Designing a minibinder against an SMI1/KNR4 family protein

The binder covered a patch of strands and loops on an SMI1/KNR4 family protein from Collinsella aerofaciens. The strands offered a hydrophobic leucine and phenylalanine bordered by an arginine, while the loops added charged side chains and hydrogen-bonding groups.

Target sequence: MSDVYQGLSGLPNFRCLGAADSGAITEAEAKLGLSFSKEYRSYLESCSFASVNGHELTGICKSPRLDVVGATRAERGNWPDIDPAWYVLERTGVDGIVAWQDADGIVYFSIPGSGYMVVCDSLLEYVKR

Starting binder, 82 residues: SEEEERREKLAEMYEIARKVLAAIAAGDKEKFKAYSKELIPLLEYLAEREPDPFAYDMLIDFLSGGNYDEAAKTARELLARQ

Backbone model:
């Protein structure tokens, strides 16, 4: 089990589906024109998608709501000035706030009316909040 | 009204979920596929509007992948919310 998976599994209300296919992960990166962080890729290699500690993370998912490719494409439409290297980590469902991550694992919020801000520097730190 | 539509979709989702369970119990793969095709749009609609939407996402994924045991377990969990 990966260090990311072990960190997630120690948090409340962890629900995880099985590992995503490595080819599906690479295809998602290609479709979005970006690289996932090592942490996000490791998460997908353990959980195709997951819910934990009140967070519902994107992943490799047949549900459009949590599909990282679909969610990122949709939110790029809602946030036309977003960095094209950022993928959607979570659509928070609160006040239109979207959580994004970049290839270095840095997590950002996009906040209607306020713009963008750095939140933290890892998926594990994000889901603990 | 939007609330009336949500309630009607929820009731319809419960009805089709029972048909999926019956198809699984009968080993009827063709009915499973047909009812899954009917159920998935309802689950997608409800996932945006219902509490604990993750259960809806799980069921969509299990139905799409033909994961009968997991689909049945998740469908029963949703039906228990009635």

The binder's third helix made most of the contacts, lying across target strand residues Arg15, Leu17 and Phe49 to Ser51, and target loop residues Glu56 and Lys62 to Leu66. Its second helix reached target Pro64 and Arg65. All structures and outcomes here came from computation, and no affinity was measured. Each mutant was made from the best design so far and compared with it, and edits always refer to the binder.

1. Glu44Tyr + Phe54Ile was predicted to impair binding severely. Binder Phe54 had nestled among target Arg15, Leu17, Phe49, Ala50, Ser51 and Leu66, while Glu44 had rested on target Pro64. The mutant could not be placed reliably, so its contacts were unknown. Isoleucine may have been unable to fill the ring's space, though either edit could have contributed.

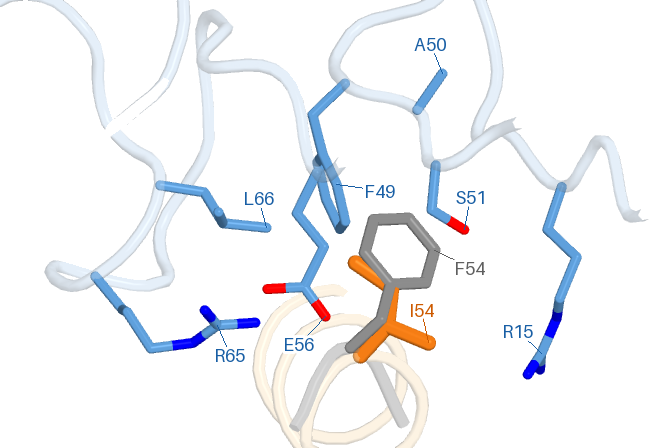
Phe54Ile near target Arg15, Phe49, Ser51 and Leu66, with the old side chain gray, the new one orange and target residues blue. Here and below, any dashes link polar atoms that lie close in one sampled model; the text counts only contacts that most of the models share.

2. With Asp57Tyr + Ser64Trp, predicted affinity fell sharply. Binder Asp57 had hydrogen-bonded to target Ser63, formed a salt bridge with target Arg65 and touched target Leu66; Ser64 had lain against target Lys62. No dependable complex emerged. Tyrosine cannot supply the salt bridge, and both large rings may have crowded the loop.

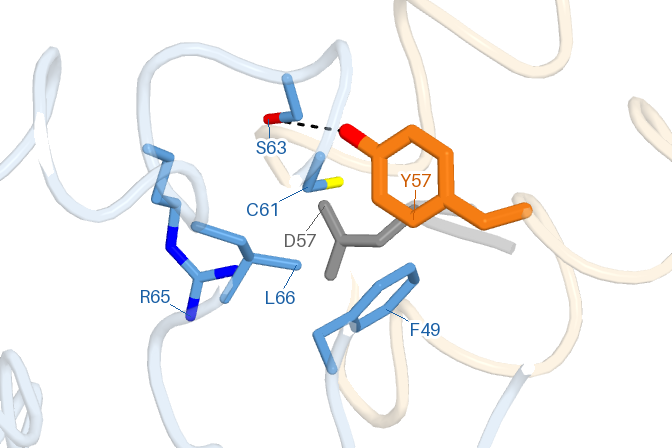
Asp57Tyr beside target Ser63, Arg65 and Leu66.

3. Pro53Arg + Asp57Phe gave a far poorer predicted binder, with no trustworthy arrangement on the target. Binder Pro53 had sat against target Glu56 and Arg65. The edits introduced a positive charge near that arginine while removing its acidic partner, a plausibly unfavorable combination.

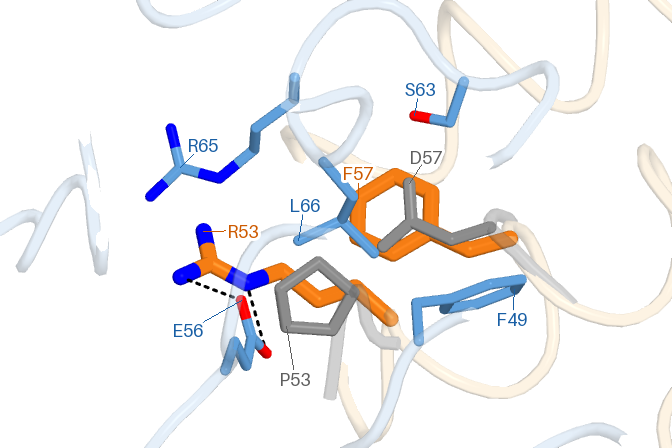
Pro53Arg + Asp57Phe with target Glu56, Ser63, Arg65 and Leu66.

4. Pro53Leu + Phe54Asn was expected to be a much weaker binder. Its placement was too uncertain to reveal new contacts. Asparagine offers little surface for the hydrophobic patch around target Leu17 and Phe49, and losing the rigid proline might also have altered the start of the binder's third helix.

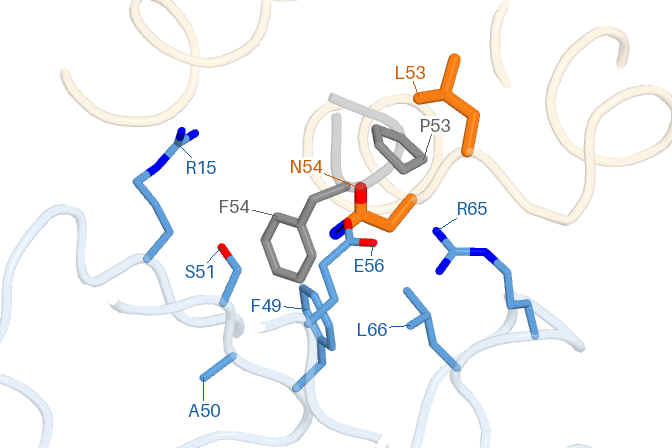
Pro53Leu + Phe54Asn with target Arg15, Phe49, Glu56 and Arg65.

5. Glu48Tyr + Phe54Ala was expected to reduce affinity greatly, leaving the starting sequence as the best design so far. Binder Glu48 had leaned on target Arg65, but the mutant's binding geometry was unresolved. Shrinking Phe54 to a methyl side chain probably removed much of its packing, although the two edits were not separated.

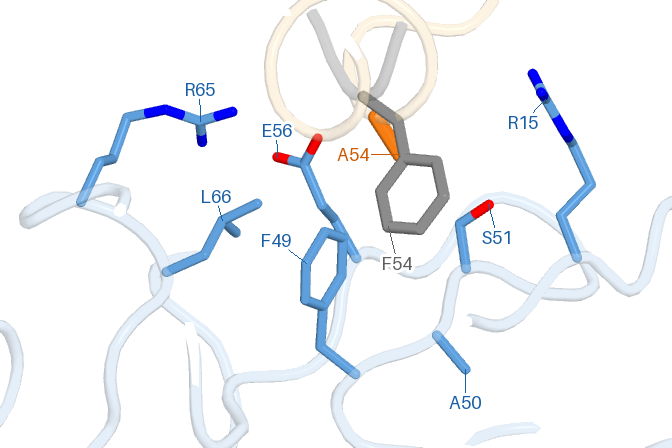
Phe54Ala facing target Arg15, Phe49, Ala50, Ser51 and Leu66.

6. With Glu48Trp + Asp61His, predicted affinity rose, and both edits were carried forward. Trp48 kept the contact with target Arg65, and an indole ring generally suits arginine's flat, charged end. Like the aspartate, His61 touched target Phe49 and Lys62 and hydrogen-bonded to the Lys62 backbone, but it exchanged contact with target Leu17 for target Cys61. Meanwhile, target Arg15 switched its salt bridge from binder Asp52 to Glu77 and gained contact with binder Met58. Neither edit could be credited alone.

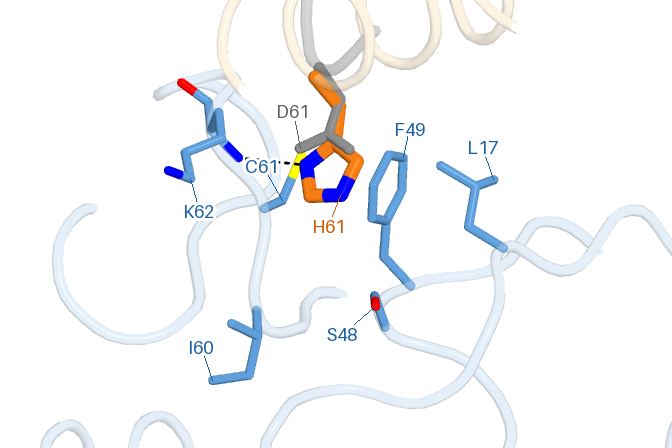
Asp61His among target Leu17, Phe49, Cys61 and Lys62.

7. Glu44Phe + Ser64Gln was predicted to impair binding. Phe44 kept the contact with target Pro64 and also reached target Arg65, while Gln64 stayed against target Lys62. However, binder Trp48 lost Arg65, suggesting that the two rings competed for it. Target Arg15 also returned to binder Asp52, leaving Met58 and Glu77.

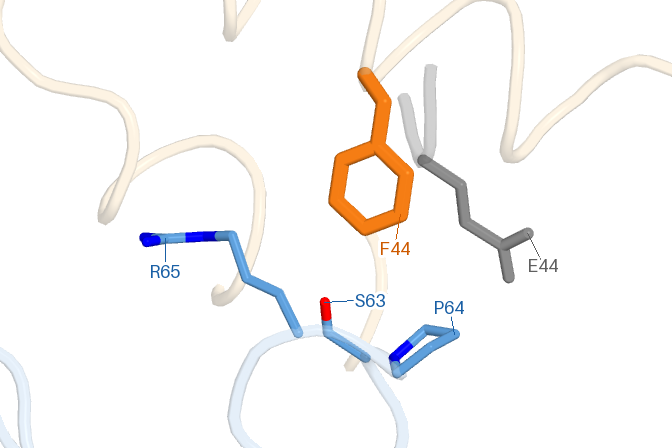
Glu44Phe next to target Ser63, Pro64 and Arg65.

8. Trp48Tyr + Ile60Lys made a much poorer predicted binder. Tyr48 still met target Arg65. Lys60 retained isoleucine's contact with target Ser63 and extended to target Pro64, which binder Glu44 no longer touched. These modest shifts did not explain so large a loss, though lysine may have been unwelcome beside an already basic loop.

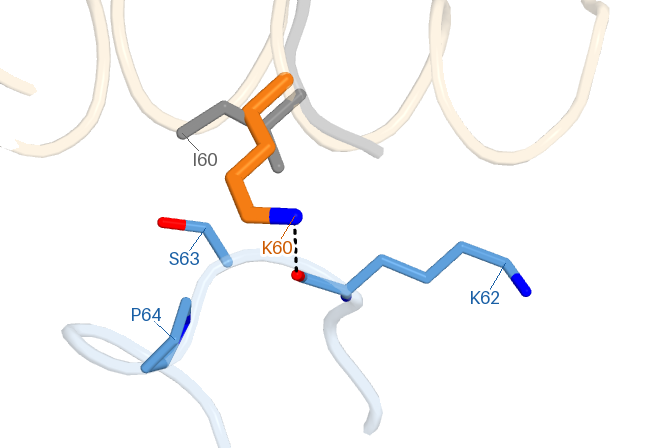
Ile60Lys alongside target Lys62, Ser63 and Pro64.

9. After Phe54Val + His61Ile, predicted affinity fell steeply. Of phenylalanine's partners, Val54 retained only target Arg15 and Ser51. Ile61 touched target Leu17, Phe49, Cys61 and Ser63 but lacked the hydrogen bond to the target Lys62 backbone. Binder Asp57 also came close to the similarly charged target Glu56. Lost packing and poorer polar pairing probably both mattered.

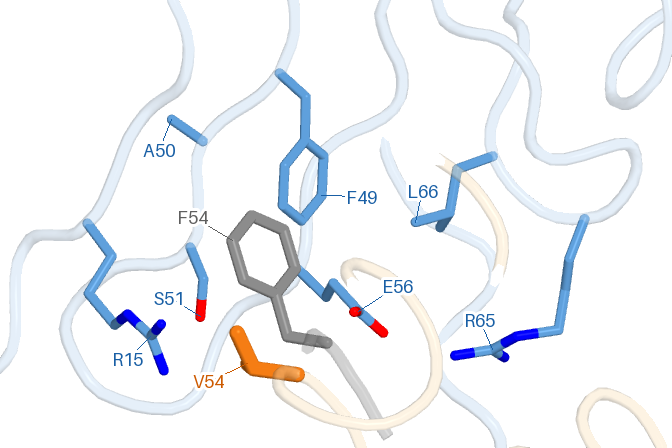
Phe54Val with target Arg15, Phe49, Ser51 and Leu66.

10. Pro53Arg + Glu77Gly was expected to reduce affinity substantially. Arg53 gained a salt bridge to target Glu56 but lay near the positive target Arg65, which may have offset the benefit. Gly77 gave up the bridge to target Arg15, which paired with binder Asp52 instead. Glycine may also have destabilized the binder's fourth helix.

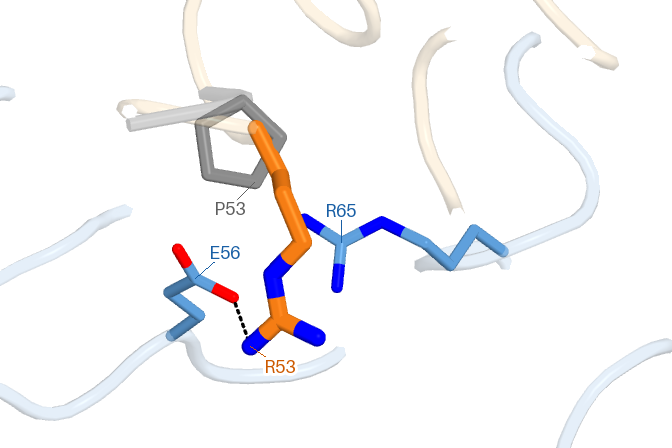
Pro53Arg near target Glu56 and Arg65.

11. The Asp57Val + Glu77Gln mutant was expected to be a far weaker binder, and it had no reliable position on the target. The edits removed the acids that had paired with target Arg65 and Arg15, respectively. Valine also cannot replace the side-chain hydrogen bond to target Ser63, so lost polar pairing was a likely cause.

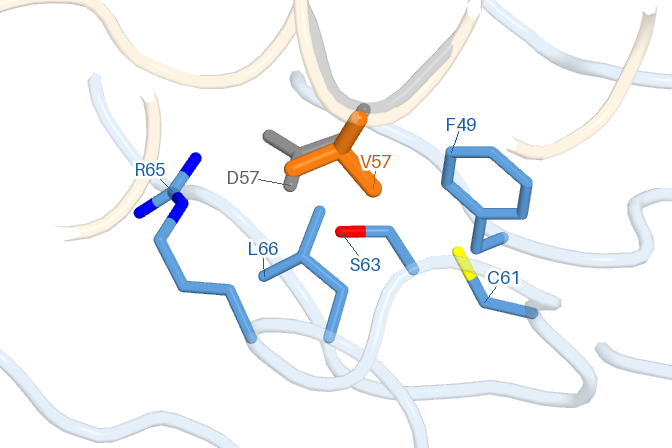
Asp57Val, overlaid on the earlier design's pose, with target Ser63, Arg65 and Leu66.

12. Phe54Gln + Glu77Thr was predicted to impair binding greatly. Gln54 hydrogen-bonded to target Ser51 in place of the ring's broad packing, and Thr77 made no lasting target contact. Binder Met58 gained target Phe49, while binder Asp57 approached the negative target Glu56. The new hydrogen bond apparently could not compensate for losing both the ring and the bridge to target Arg15.

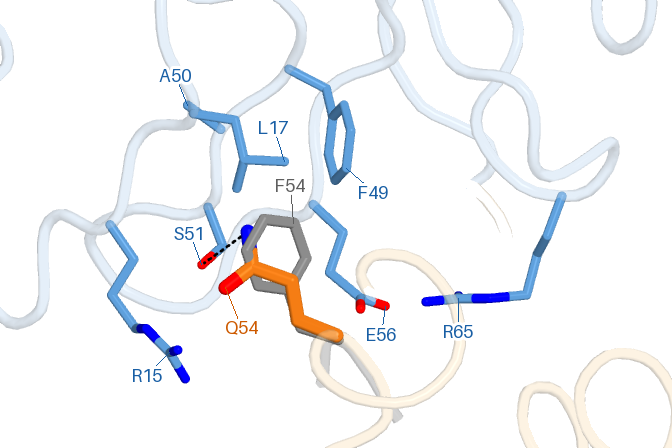
Phe54Gln among target Arg15, Leu17, Phe49 and Ser51.

13. With His61Val + Ser64Ala, predicted affinity fell. Val61 lay against target Leu17 and Phe49 but lost target Cys61 and Lys62, including the backbone hydrogen bond. Ala64 only grazed that lysine, against which serine had rested. Both edits thus loosened the hold on the same target residue, plausibly explaining the decline.

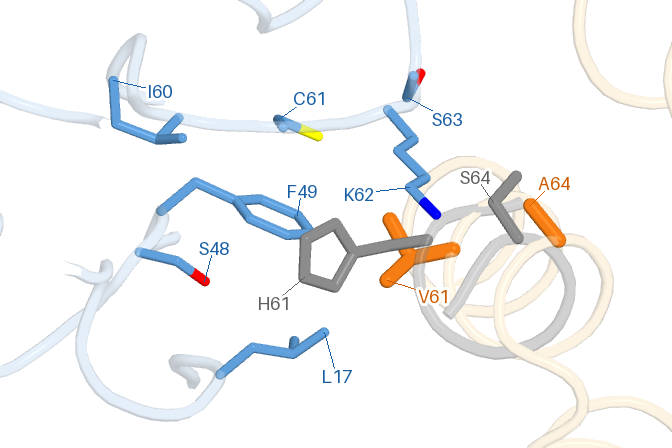
His61Val + Ser64Ala with target Leu17, Phe49, Cys61 and Lys62.

14. Ala47Ser + His61Asp left predicted affinity essentially unchanged and was not kept. Binder residue 47 scarcely reached target Arg65 in either form. Asp61 traded target Cys61 for Leu17, preserving contact with target Phe49 and the hydrogen bond to the target Lys62 backbone. Either hydrogen-bonding side chain therefore seemed acceptable at position 61, though the accompanying edit prevented a clean comparison.

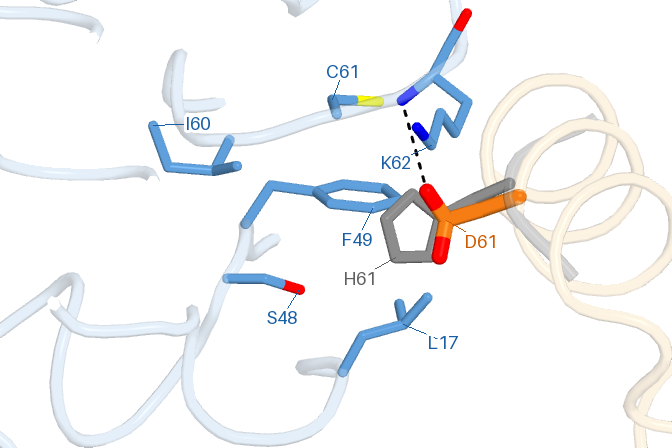
His61Asp beside target Leu17, Phe49, Cys61 and Lys62.

15. Ile60Ala + Glu77Arg was a poorer predicted binder. Ala60 kept little of isoleucine's contact with target Ser63, and Arg77 put a positive charge where glutamate had attracted target Arg15. That target arginine paired with binder Asp52 and left Met58. Reduced packing, repulsion or both could have been responsible.

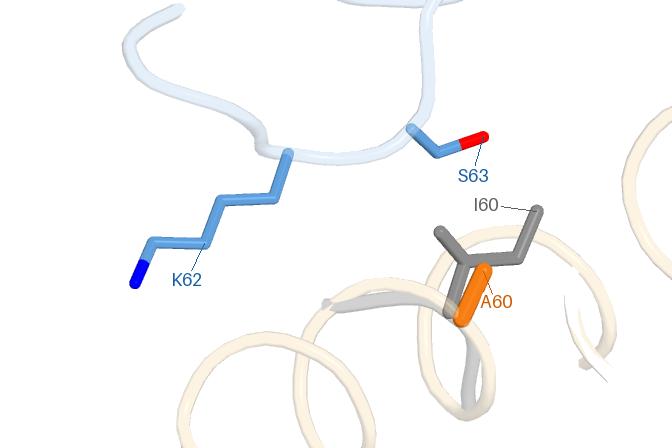
Ile60Ala next to target Lys62 and Ser63.

16. Phe62Tyr + Ala75Ile was predicted to improve binding, and both edits were kept. Tyr62 rested on target Leu17 as phenylalanine had, while position 75, in the fourth helix, had no persistent target contact before or after. The contacts did not explain the gain; better packing within the binder was one possibility.

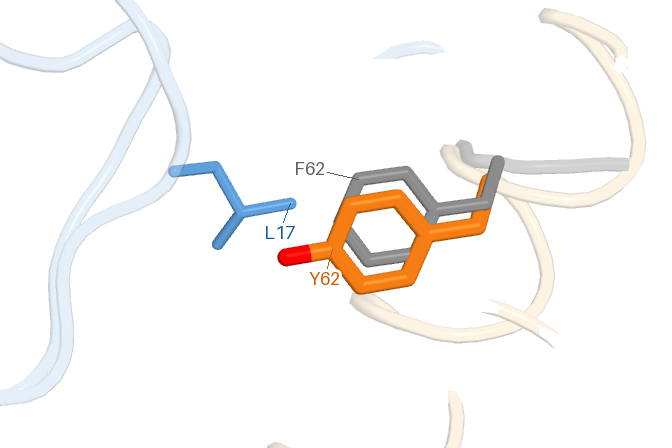
Phe62Tyr beside target Leu17.

The best design overall carried Glu48Trp + Asp61His + Phe62Tyr + Ala75Ile. It was a better predicted binder than the start, and its interface was modelled with confidence.

Final sequence: SEEEERREKLAEMYEIARKVLAAIAAGDKEKFKAYSKELIPLLEYLAWREPDPFAYDMLIHYLSGGNYDEAAKTIRELLARQ

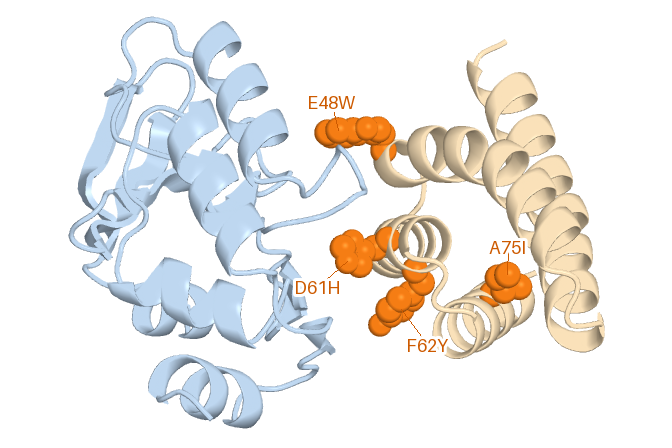
The whole final complex, with the target pale blue, the binder pale orange and side chains that differ from the start as orange spheres.

For this target, the predictions favored a third helix carrying phenylalanine at binder position 54 to cover the strand patch and target Leu66, aspartate at 57 to pair with target Ser63 and Arg65, and histidine or aspartate at 61 to hydrogen-bond to the target Lys62 backbone. Every mutant that replaced Phe54 or Asp57 fared far worse, although each also carried another edit.

Around this core, the favored binder had Trp48 and Pro53 against target Arg65, Ile60 and Ser64 along the loop at target Lys62, Met58 and Tyr62 over target Leu17, and an acid at 77 facing target Arg15. Ile75 accompanied Tyr62 without a steady contact of its own. With the caution that all edits came in pairs, the predictions argued against smaller or polar residues at 54, hydrophobic replacements at 57 or 61, an extra aromatic ring at 44, and positive charges at 53, 60 or 77 beside this largely basic surface.